Reading a nanobody's interface with a bacterial NUDIX hydrolase

The starting design is a 119-residue nanobody aimed at a bacterial NUDIX hydrolase, and it has no settled position on that target. The structures and outcomes described here come from a structural model, so they are plausible predictions that no experiment has checked.

Target: MHAQPKLTVDAVVFDGEDRLLLIKRKSAPFKGYYALPGGFVEVGETVEQAACRELMEETGVTAKKPQLVGIYSAPGRDPRGHVVSIAFLMELTKATAKAGDDAAAAEFVTDWRSKQLAFDHNKIVSDAVALRRERRK

Starting nanobody: QVQLQESGGGLVQAGGSLRLSCAASGSTSNIFEMGWYRQAPGKLRELVAAIDSLDYTQYADSVKGRFTISRDNAKNTVYLQMNSLKAEDTAVYYCNAEVLIDTKDYSYWGQGTQVTVSS

Residues are numbered sequentially along each chain, without an antibody numbering scheme. Each mutant is made from the running best, initially the starting design, and compared with it.

Q: What does L100->G do in the binder's CDR3 loop?

A: The mutant ranks worse. Glycine removes a hydrophobic side chain and loosens the backbone, but neither version is reliably placed on the target, so no particular contact can be blamed.

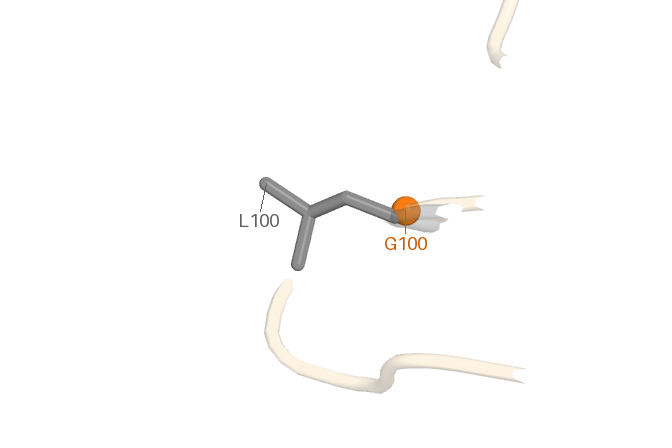
L100->G, with the old binder laid onto the new pose, in the close-up colours of gray for the old side chain, orange for the new and blue for target residues, none of which is near enough to draw here. The close-ups each come from a single predicted structure, whose polar contacts are dashed; some don't hold up in repeat predictions, and the text doesn't count them.

Q: How does L54->F fare in CDR2?

A: It is a poorer predicted binder. A larger, aromatic side chain leaves the placement as uncertain as it is with leucine, and there are no dependable contacts to explain the drop.

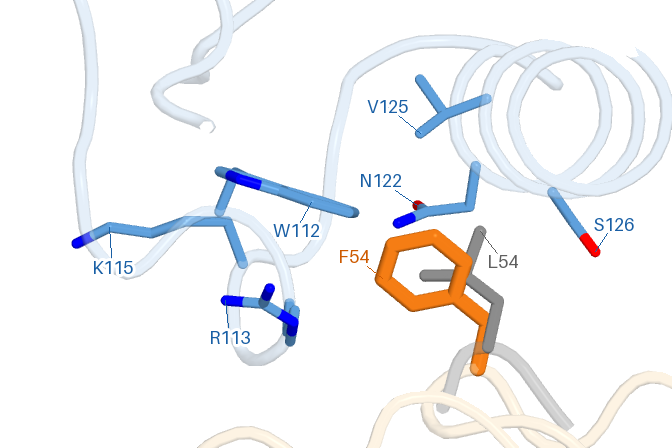
L54->F, with the old binder laid onto the new pose, near target W112, R113 and K115.

Q: What about S53->E, next door in CDR2?

A: This ranks worse. A small hydroxyl gives way to a longer, negative side chain, and the nanobody still finds no definite site.

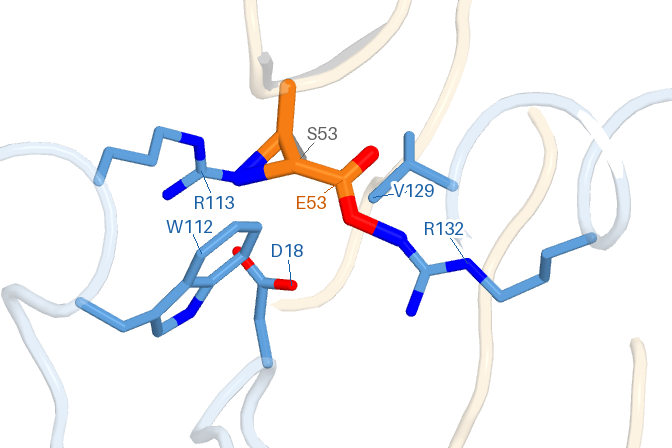
S53->E, with the old binder laid onto the new pose, near target W112, R113 and R132.

Q: What follows from D102->N in CDR3?

A: The result is a poorer predicted binder. Asparagine keeps the shape of aspartate without its charge, but with both poses uncertain the cause stays open.

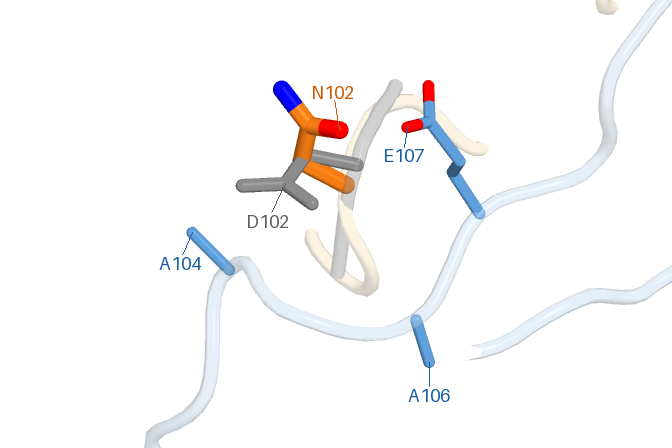
D102->N, with the old binder laid onto the new pose, near target A104, A106 and E107.

Q: How does the design respond to L54->R in CDR2?

A: It ranks better, and the mutant becomes the running best. The nanobody now has a definite pose, in which R54 hydrogen-bonds to the backbone of target G76 and lies against G76 and P79. Arginine offers both a long stem for packing and a tip that donates hydrogen bonds to exposed carbonyls. Leucine and phenylalanine have no such tip, which may be why neither anchors the binder to this target loop.

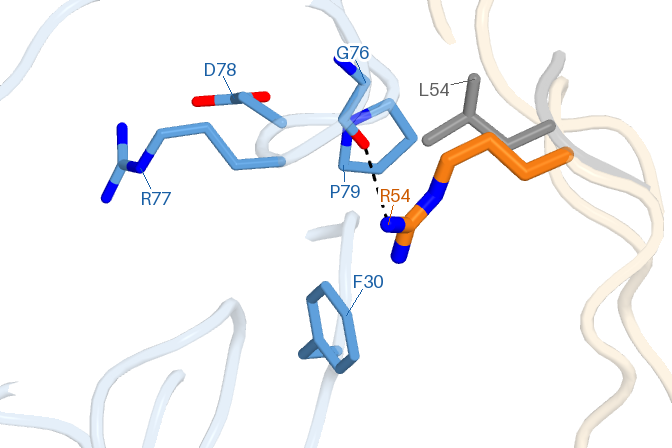
L54->R beside target F30, G76, R77, D78 and P79.

Q: With R54 in place, what does S53->D do in CDR2?

A: The mutant ranks far worse. Binder S53 hydrogen-bonds to the backbone of target P79, and with aspartate the pose becomes unreliable. A proline backbone offers only a carbonyl acceptor. Serine's hydroxyl can donate to it, whereas a carboxylate cannot and is probably repelled.

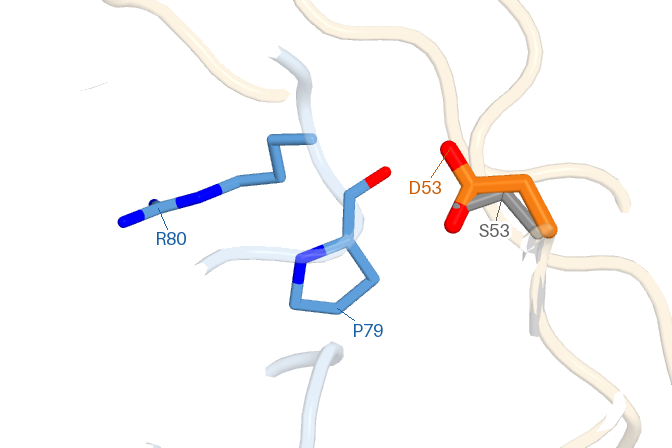
S53->D, with the mutant laid onto the earlier design's pose, beside target P79 and R80.

Q: And S53->G, at the same position?

A: This is a poorer predicted binder, though by less than the aspartate mutant. The firm placement again disappears. Glycine brings no charge or bulk, so the likely cost is losing the hydroxyl that suits target P79, perhaps along with some loop rigidity.

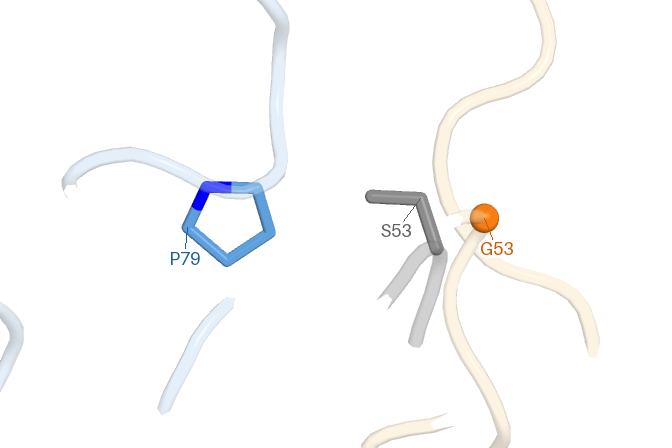
S53->G beside target P79.

Q: What comes of E98->M in CDR3?

A: It ranks worse. Binder E98 rests against target A28, and methionine, similar in length but uncharged, leaves the pose in doubt. Length alone apparently cannot stand in for glutamate.

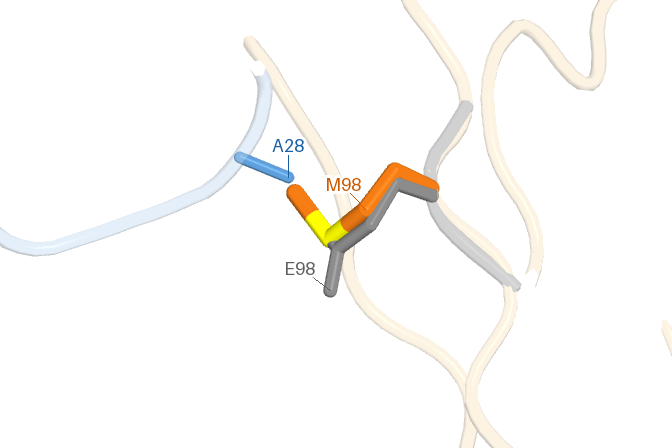
E98->M beside target A28.

Q: How does E98->T compare with the running best?

A: Threonine makes a far poorer predicted binder, with no dependable placement. It is short, neutral and branched near the backbone, so it may lack both glutamate's charge and its reach toward target A28.

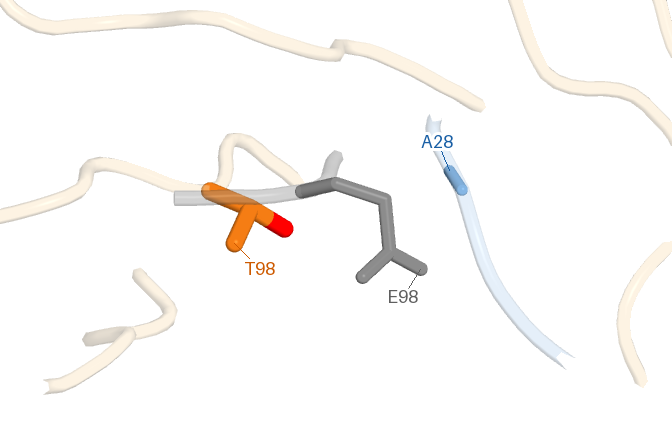
E98->T beside target A28.

Q: What happens with L100->I in CDR3?

A: The design ranks far worse. Binder L100 nestles against target K6, F40 and R80, where an aromatic ring and the stems of two long side chains offer nonpolar surface. Isoleucine is just as hydrophobic, yet the pose is lost. Its branch sits closer to the backbone, which may spoil the fit or the shape of the loop.

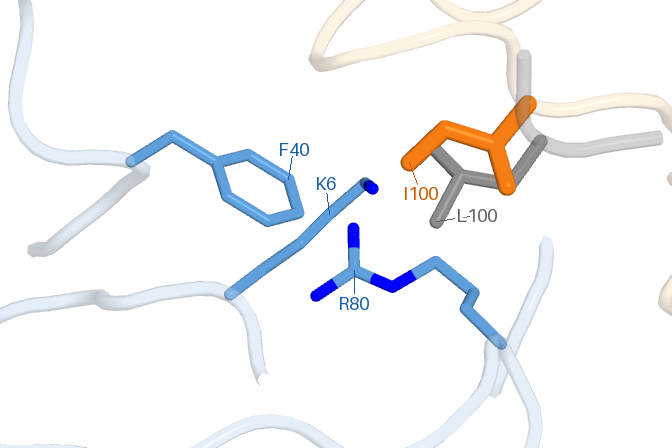
L100->I beside target K6, F40 and R80.

Q: What is the effect of E98->K in CDR3?

A: This mutant ranks far worse. Reversing the charge of the residue that meets target A28 leaves the binder without a clear position. All three replacements remove a carboxylate, so that group may matter, perhaps by organizing the binder's own loops. A simple contact with alanine does not explain such sensitivity.

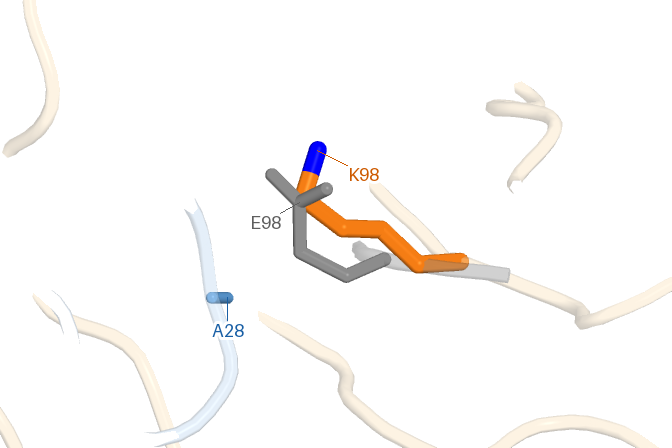
E98->K beside target A28.

Q: Moving to CDR1, how does E33->L fare?

A: It is a far poorer predicted binder. Binder E33 only grazes target A28, P29 and F30, a nonpolar stretch that might seem to suit leucine, yet the mutant has no stable placement. Those faint contacts do not account for so large a loss.

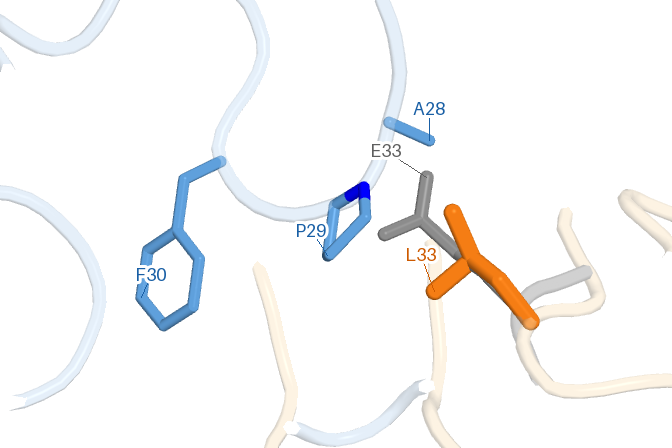
E33->L beside target A28, P29 and F30.

Q: What does D105->N do in CDR3?

A: The mutant is a better predicted binder and takes over as the running best. Binder D105 forms a salt bridge with target R80, while N105 instead hydrogen-bonds to the backbone of target A28. An amide can donate a hydrogen bond, which a carboxylate cannot. An exposed salt bridge competes with water and often contributes little, so the backbone bond may be the more useful one.

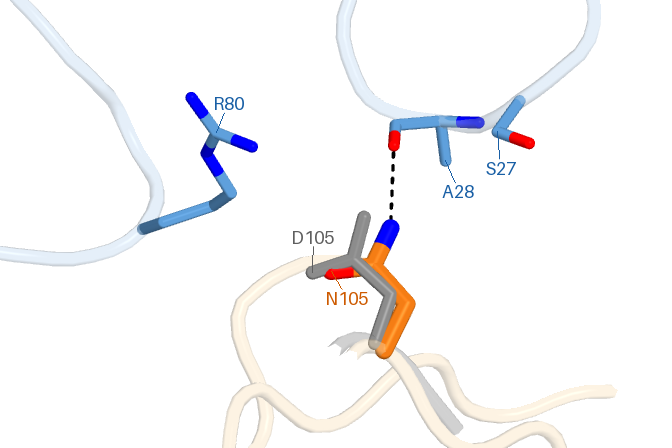
D105->N beside target S27, A28 and R80.

Q: Where does F32->H in CDR1 leave the design?

A: It ranks far worse. Binder F32 touches target A28, P29, P79 and R80, spanning two loops, and with histidine the pose is no longer trustworthy. Proline rings pair well with a nonpolar aromatic face, which the smaller, more polar imidazole probably supplies poorly.

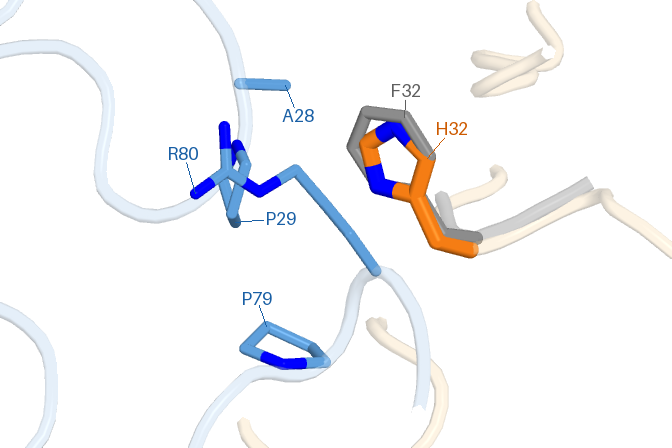
F32->H beside target A28, P29, P79 and R80.

Q: What about Y56->F in CDR2?

A: This ranks better and is carried forward with R54 and N105. Binder Y56 has no consistent contact with the target, but F56 settles against target F30 and Y33, and binder Q58 also gains contact with that tyrosine. Dropping the hydroxyl plausibly lets the ring join this aromatic patch without burying a polar group.

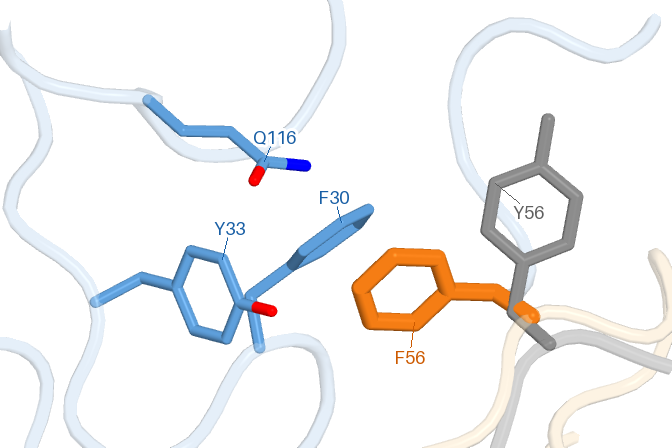
Y56->F beside target F30, Y33 and Q116.

Q: How does D52->T play out in CDR2?

A: It gives a better predicted binder, the new running best. Both side chains lie against target P79, so no new partner explains the gain. Threonine is neutral and carries a methyl group, which likely suits a proline ring better than a charged carboxylate does.

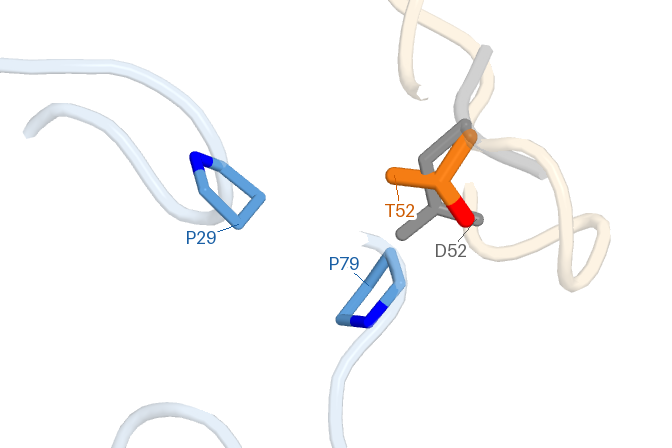
D52->T beside target P29 and P79.

Q: What does L100->F do in CDR3?

A: The ranking is about the same, so leucine stays. In the running best, binder L100 contacts target K6 and R80, and phenylalanine keeps both while also reaching target F40. The site seems to have room for a ring, but the extra contact brings no clear predicted benefit. Phenylalanine, like leucine, branches farther from the backbone than isoleucine, which may be why it is tolerated.

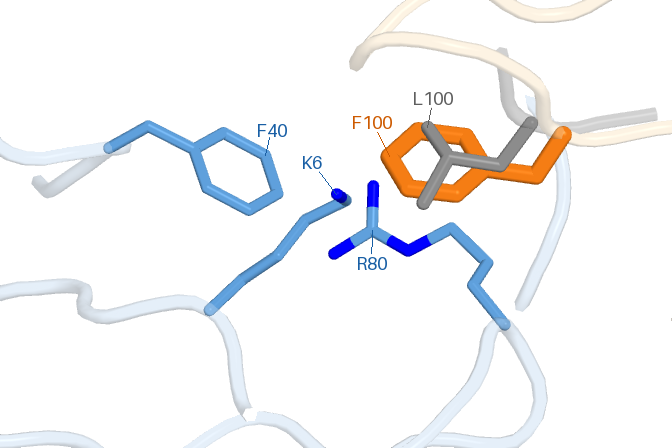
L100->F beside target K6, F40 and R80.

The best design overall carries L54->R, D105->N, Y56->F and D52->T. It ranks far better than the start, and its predicted interface is well defined.

Final nanobody: QVQLQESGGGLVQAGGSLRLSCAASGSTSNIFEMGWYRQAPGKLRELVAAITSRDFTQYADSVKGRFTISRDNAKNTVYLQMNSLKAEDTAVYYCNAEVLIDTKNYSYWGQGTQVTVSS

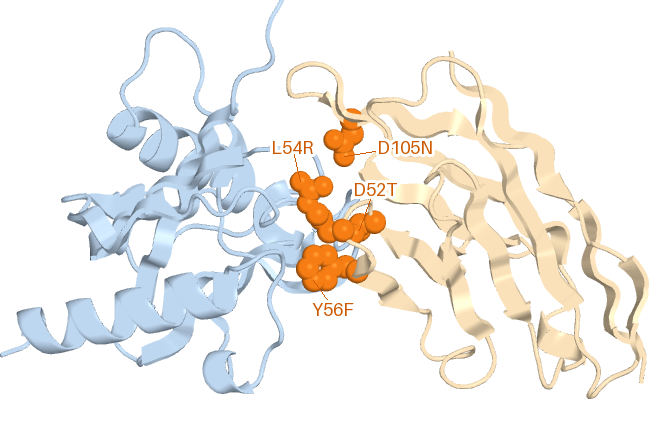
The whole final complex, with the target pale blue, the binder pale orange and the side chains that differ from the start as orange spheres.

On this target, the predictions favor a binder that grips two loops, one around A28 to K31 and the other from P75 to R80, with support from the strand residues K6, Y33 and F40.

They favor hydrogen bonds to the exposed backbone of those loops. Binder position 54 suits arginine, which in the final design bonds to target P75 while lying against G76 and P79. Position 53 suits serine, for the backbone of target P79, and position 105 suits asparagine, for that of target A28. Binder Q58 and the framework residue Y37 add hydrogen bonds to target K31, although neither is tested by substitution.

For packing, they favor phenylalanine at binder position 32, spanning target A28, P29 and R80, and at 56, against target F30. Neutral threonine at 52 suits target P79. Leucine or phenylalanine at 100 covers target K6 and R80, while binder T103 meets target F40 and binder Q58 meets target Y33.

The predictions argue against acidic residues at binder positions 52, 53 and 105, glycine at 53 or 100, isoleucine at 100, histidine at 32 and a hydroxyl on the ring at 56. Removing acids is no general rule, however: they favor keeping binder E33 and E98, since every replacement tried ranks worse despite the modest contacts those glutamates make.